Q: The target is a MerR family transcriptional regulator from Mucispirillum, possibly just one domain of it: MIDKFYKIGEVSKMLDLPASTLRYWENQFKQLKPVKSTGGQRFYTSKHIYLLEQLKDMLHNERYTIEGAKQRIKEIIANKENAEIKAEVNNSSITENTETNPYSKEELKNELKEILLLLQ

The starting binder is a nanobody: QVQLQESGGGLVQPGGSLRLSCAASGLSIRGKFMSWYRQAPGKERELVATTYGSGSYTQYADSVKGRFTISRDNAKNTVSLQMNSLKPEDTAVYYCNLEKLSYTPNVNYWGQGTQVTVSS

Where do they meet?

A: The site is mostly helical, spanning the target's Y6 to M14 and S46 to D57, with I77 and K80 alongside. The binder reaches it mainly through F33 in CDR1, Y52, S56 and Y57 in CDR2, and L101, Y103 and N106 in CDR3. Numbering is sequential along each chain, with no antibody scheme. All structures and binding changes here are computed, not measured.

Q: With that design as the baseline, suppose G31H and Y57Q are introduced. What happens to binding?

A: It is predicted to weaken greatly. In CDR1, G31 only grazes the target's E53, while Y57 lies against its Y6, E10, K13 and M14. The candidate has no reliable placement. Losing that broad ring is a plausible cause, but the two substitutions cannot be separated.

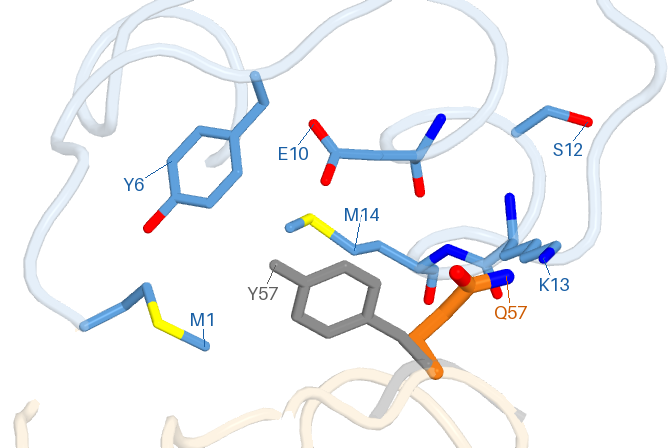
Y57Q overlaid on the baseline near Y6, E10, K13 and M14, with the old side chain gray, the new one orange and target residues blue. These views use one predicted model apiece and draw its polar contacts as dashes; the text counts only contacts that most of the models share.

Q: How does Y52P change affinity?

A: Predicted affinity falls sharply. Y52 rests against the target's M14 and E53 and hydrogen-bonds to E53. With proline, no dependable complex emerges, perhaps because it lacks both ring and hydroxyl and also constrains the backbone.

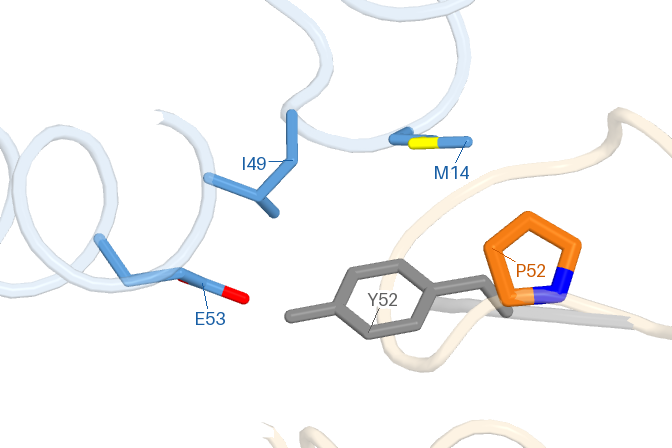
Y52P overlaid on the baseline beside the target's M14, I49 and E53.

Q: Is the F33D candidate an improvement?

A: No, it is a large predicted regression. F33 nestles against the target's Y6 and M14, whereas the aspartate candidate finds no convincing position. A short, charged group probably suits that hydrophobic patch poorly.

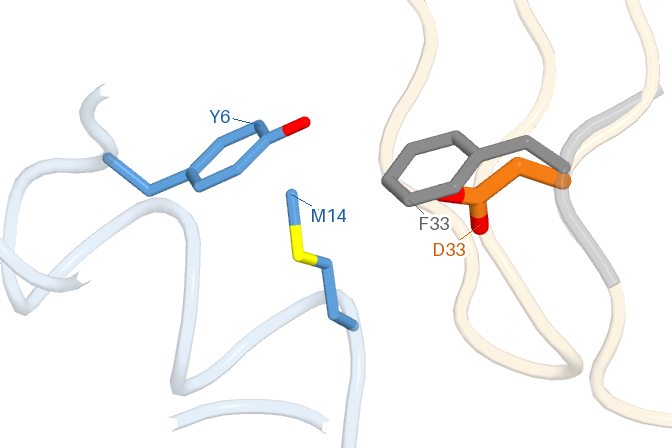
F33D overlaid on the baseline beside the target's Y6 and M14.

Q: Suppose CDR3 takes T104L. What happens?

A: Little change in binding is expected. Threonine skims the target's K80 and E84. Leucine leans on both and on the target's own Y103, and as the binder shifts, its L101 reaches the target's Y50. The added contact brings no evident benefit, so T104 stays.

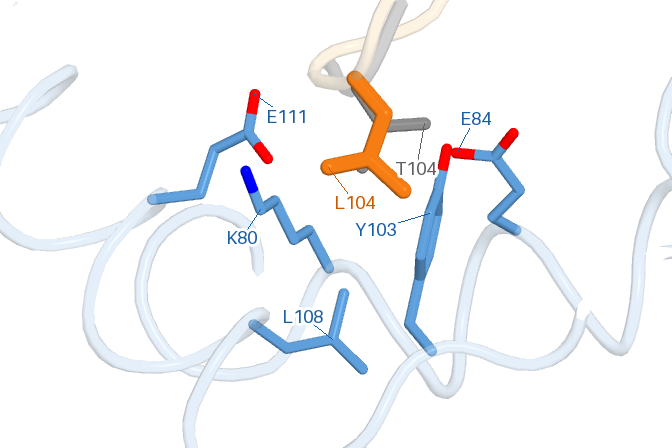
T104L near the target's K80, E84 and Y103.

Q: What does F33I do to affinity?

A: It is predicted to lower it greatly. Isoleucine loses the target's M14 and scarcely reaches Y6. The binder moves, with L101 meeting the target's S46 and Y52 no longer resting against E53. Hydrophobicity alone seems insufficient without the ring's reach and flat shape.

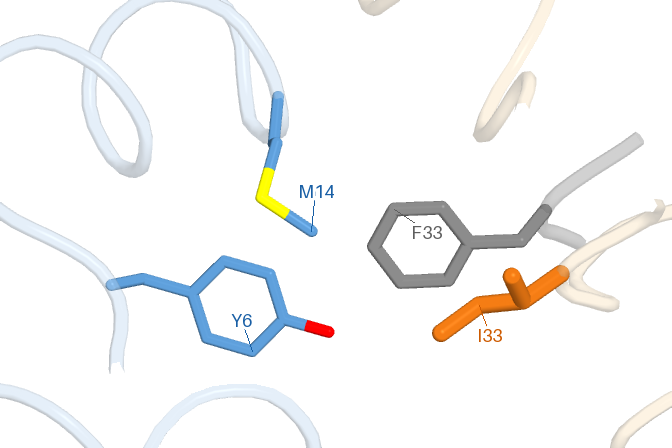
F33I beside the target's Y6 and M14.

Q: Does S56D improve binding?

A: No, it is predicted to be neither better nor worse. Serine hydrogen-bonds to the backbone of the target's K13, which aspartate only brushes. The binder's L101 gains the target's Y50, while Y52 stops leaning on E53. The serine's bond looks dispensable, but S56 is kept.

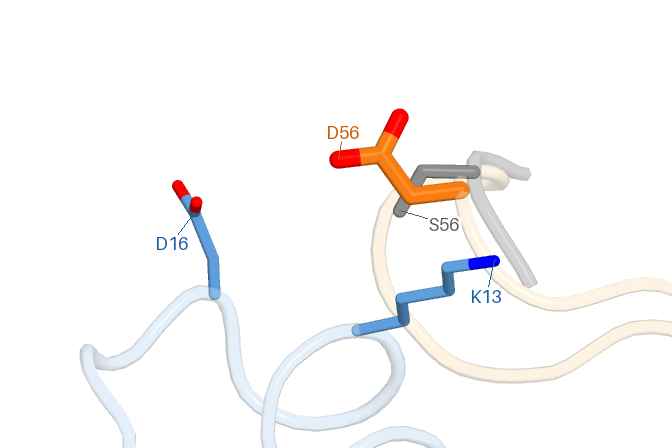
S56D near the target's K13 and D16.

Q: Suppose the substitution is F33N. What follows?

A: Much weaker binding is predicted. The ring against the target's Y6 and M14 is gone, and the binder cannot be placed reliably. Asparagine is neutral, so charge alone probably does not explain the aspartate result.

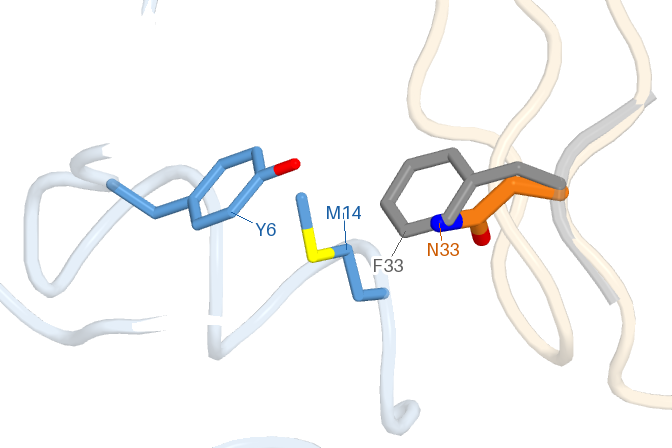
F33N overlaid on the baseline beside the target's Y6 and M14.

Q: How does Y52Q affect affinity?

A: The prediction is a steep drop. Glutamine could in principle replace tyrosine's hydrogen bond to the target's E53, yet no trustworthy arrangement appears. A flexible amide may be a poor stand-in for a ring against M14.

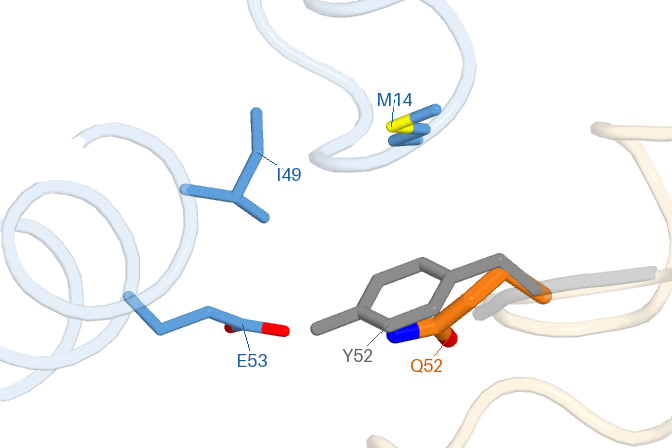
Y52Q overlaid on the baseline beside the target's M14, I49 and E53.

Q: Do Y57W and Q59R, both in CDR2, make an improvement?

A: Yes, a predicted improvement. Tryptophan keeps tyrosine's contacts and adds a hydrogen bond to the target's E10. Q59 hardly reaches E10, but arginine forms a salt bridge with it, lies against I2 and Y6, and hydrogen-bonds to the backbone of D3 and F5. The binder resettles, bringing its L101 onto the target's Y50. Both substitutions offer donors suited to an acidic neighbor, so neither gets sole credit. This becomes the baseline.

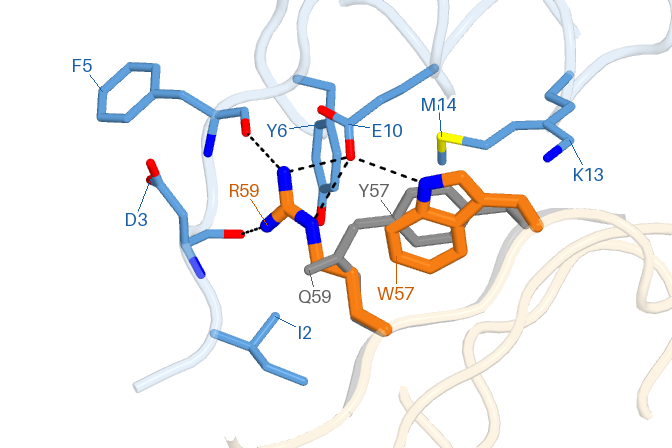
Y57W and Q59R with the target's I2, D3, F5, Y6, E10, K13 and M14.

Q: Suppose L101Y is added. What happens to binding?

A: It is expected to weaken greatly. Leucine sits against the target's I49 and Y50, while tyrosine meets S46 instead. The binder shifts, losing Y52's hold on the target's E53 and R59's bond to F5. The ring may be too bulky here.

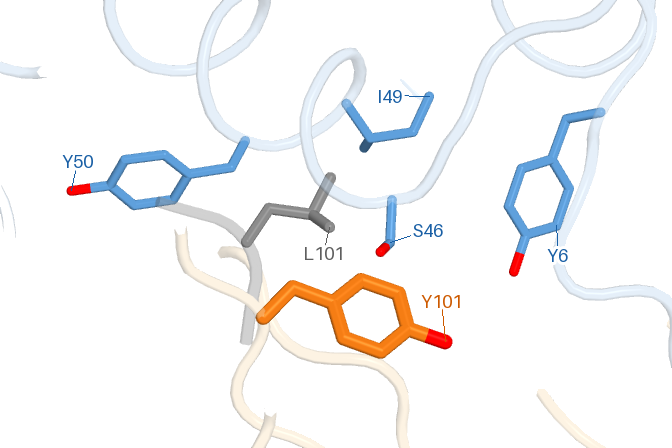
L101Y near the target's S46, I49 and Y50.

Q: How do T50A and Y52W, in CDR2, change affinity?

A: Predicted affinity drops a long way. Alanine keeps threonine's contact with the target's I2. Tryptophan still touches M14 and E53, but loses I49 and hydrogen-bonds to M14's backbone instead of E53. The binder moves, its Y37 meeting the target's M1 and its R59 releasing F5. The larger ring may fit badly, though T50A could contribute.

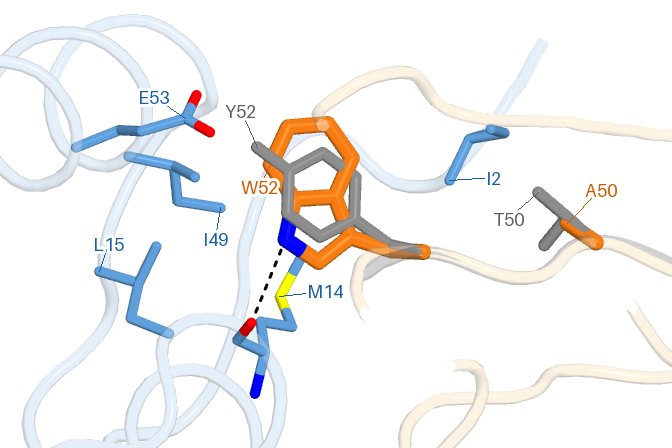
T50A and Y52W near the target's I2, M14, I49 and E53.

Q: Is F33V with S102P an improvement?

A: No, a large regression is predicted. Valine keeps no lasting contact with the target. In CDR3, serine skims the target's K47, Y50 and K80, whereas proline meets M1 and S46. The displaced binder loses hydrogen bonds from S56, W57 and R59. This fits the other results at 33, but proline may share the blame.

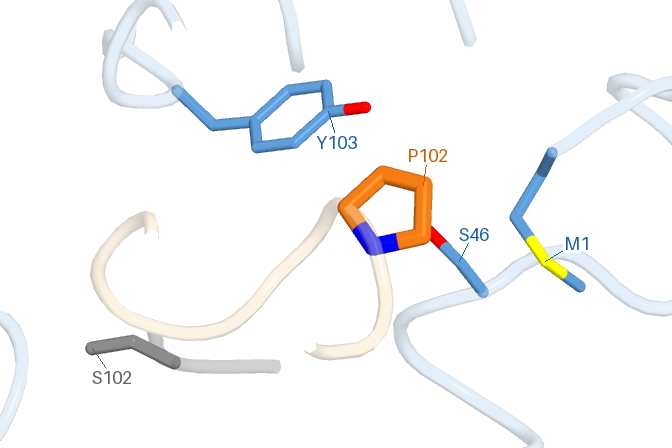
S102P near the target's M1, S46 and Y103.

Q: Suppose G31R is introduced. What happens?

A: Binding is predicted to improve. Glycine has no side chain to offer the target's E53, while arginine lies along it and forms salt bridges with both E53 and D57. The binder adjusts, and Y52 eases off E53 but keeps its hydrogen bond. A long, positive side chain seems well matched to this acidic pair. The baseline now includes R31.

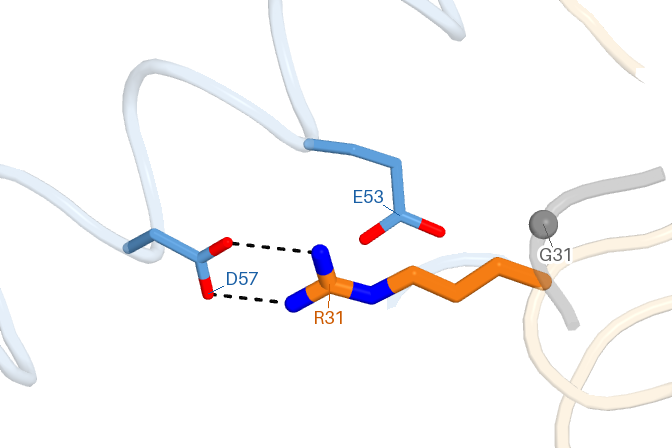
G31R beside the target's E53 and D57.

Q: What do F33Y and Y103F do to affinity?

A: They are predicted to lower it sharply. Tyrosine at 33 keeps the target's M14 but trades close packing with Y6 for a hydrogen bond. Phenylalanine at 103 keeps the target's K47, Y50, L51 and K80 but loses I77. The binder shifts, and its N106 lets go of the target's S46. Either the added hydroxyl or the missing one could be responsible.

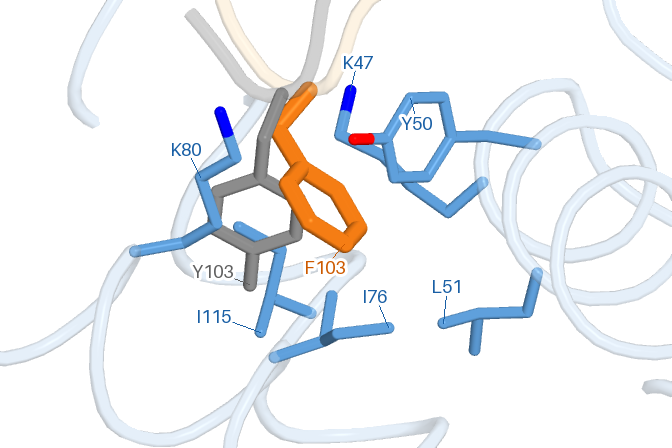
Y103F among the target's K47, Y50, L51 and K80.

Q: Does Y52F improve on the baseline?

A: No, it is a predicted regression. Phenylalanine lies against the target's M14, I49 and E53 but cannot hydrogen-bond to E53. As the binder moves, N106 also loses its bond to the target's S46. The hydroxyl appears to matter even with the ring preserved.

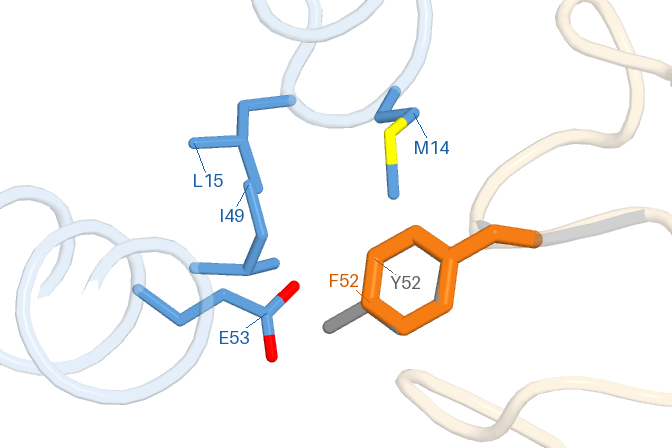
Y52F beside the target's M14, I49 and E53.

Q: Suppose T104Y is made. How does binding respond?

A: Hardly at all, by prediction. Threonine rests on the target's K80. In a shifted complex, tyrosine meets E111 and I115 instead, and the binder's P105 also reaches E111. One set of contacts seems simply to replace another, so the baseline stands.

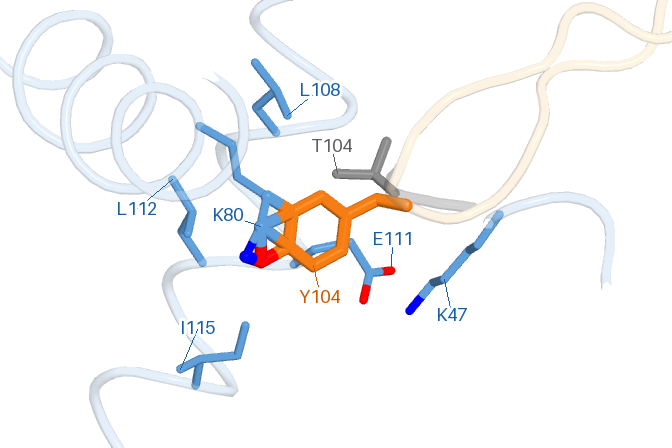
T104Y near the target's K80, E111 and I115.

Q: How does T104Y together with P105Y change affinity?

A: Predicted affinity rises. Y104 now lies against the target's I77 and K80 and hydrogen-bonds to I77's backbone. Y105 rests on the target's E84, which proline only grazes, while the binder's Y103 gives up K80 as the fit adjusts. Since T104Y alone changes little, the gain comes from P105Y or the pairing. Removing proline may free the loop to seat both rings. Both substitutions join the baseline.

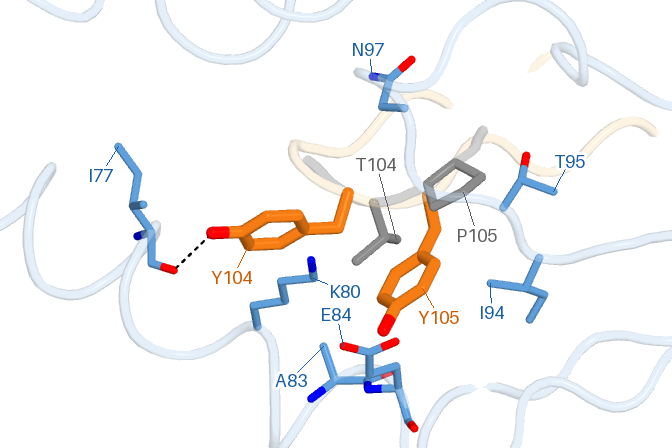
T104Y and P105Y near the target's I77, K80 and E84.

Q: Is Y52A an improvement?

A: No, binding is predicted to worsen. Alanine loses the target's I49 and E53 and scarcely reaches M14. The binder moves, and its R59 loses the bond to the target's F5. New contacts with the target's S93, E96 and N97 apparently cannot make up for the missing tyrosine.

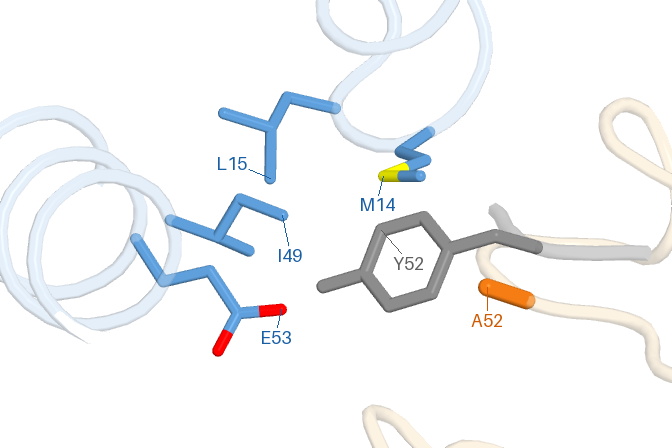
Y52A beside the target's M14, I49 and E53.

Q: Suppose Y52G and Y105N are combined. What happens?

A: Weaker binding is expected. Glycine retains only a faint touch on the target's M14, and asparagine loses E84 with no stable replacement. The binder repositions, so S54 hydrogen-bonds to the target's M14 and E53, F33 swaps Y6 for I49, and R31 loses E53. Either missing ring could contribute.

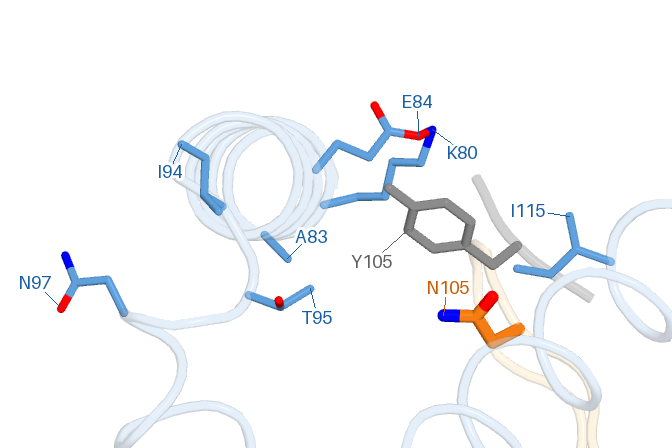
Y105N near the target's K80, A83 and E84.

Q: Which design is best overall?

A: The baseline carrying G31R, Y57W, Q59R, T104Y and P105Y. Its interface is modelled with confidence, and it is predicted to bind far better than the start: QVQLQESGGGLVQPGGSLRLSCAASGLSIRRKFMSWYRQAPGKERELVATTYGSGSWTRYADSVKGRFTISRDNAKNTVSLQMNSLKPEDTAVYYCNLEKLSYYYNVNYWGQGTQVTVSS

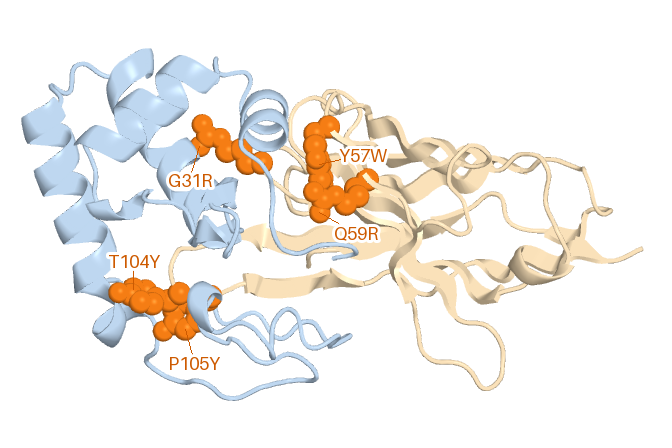
The final complex, target pale blue and binder pale orange, with side chains that differ from the start as orange spheres.

Q: What does this target want from a binder?

A: The predictions favor an aromatic center flanked by positive charges. Phenylalanine at 33 covers the target's Y6 and M14, and tyrosine at 52 offers a ring to M14 and I49 and a hydroxyl to E53. Arginine at 31 pairs with the target's E53 and D57, while W57 and R59, favored as a pair, engage E10 and its surroundings. In CDR3, they favor leucine at 101 against the target's I49 and Y50, and tyrosines at 103 to 105 stretching from K47 to E84.

Positions 56 and 104 tolerate the single substitutions tried. The predictions argue against small polar or branched residues at 33, replacing the tyrosine at 52, and putting tyrosine at 101. Extra contacts alone are no guarantee of a predicted gain, especially when those at the center are lost.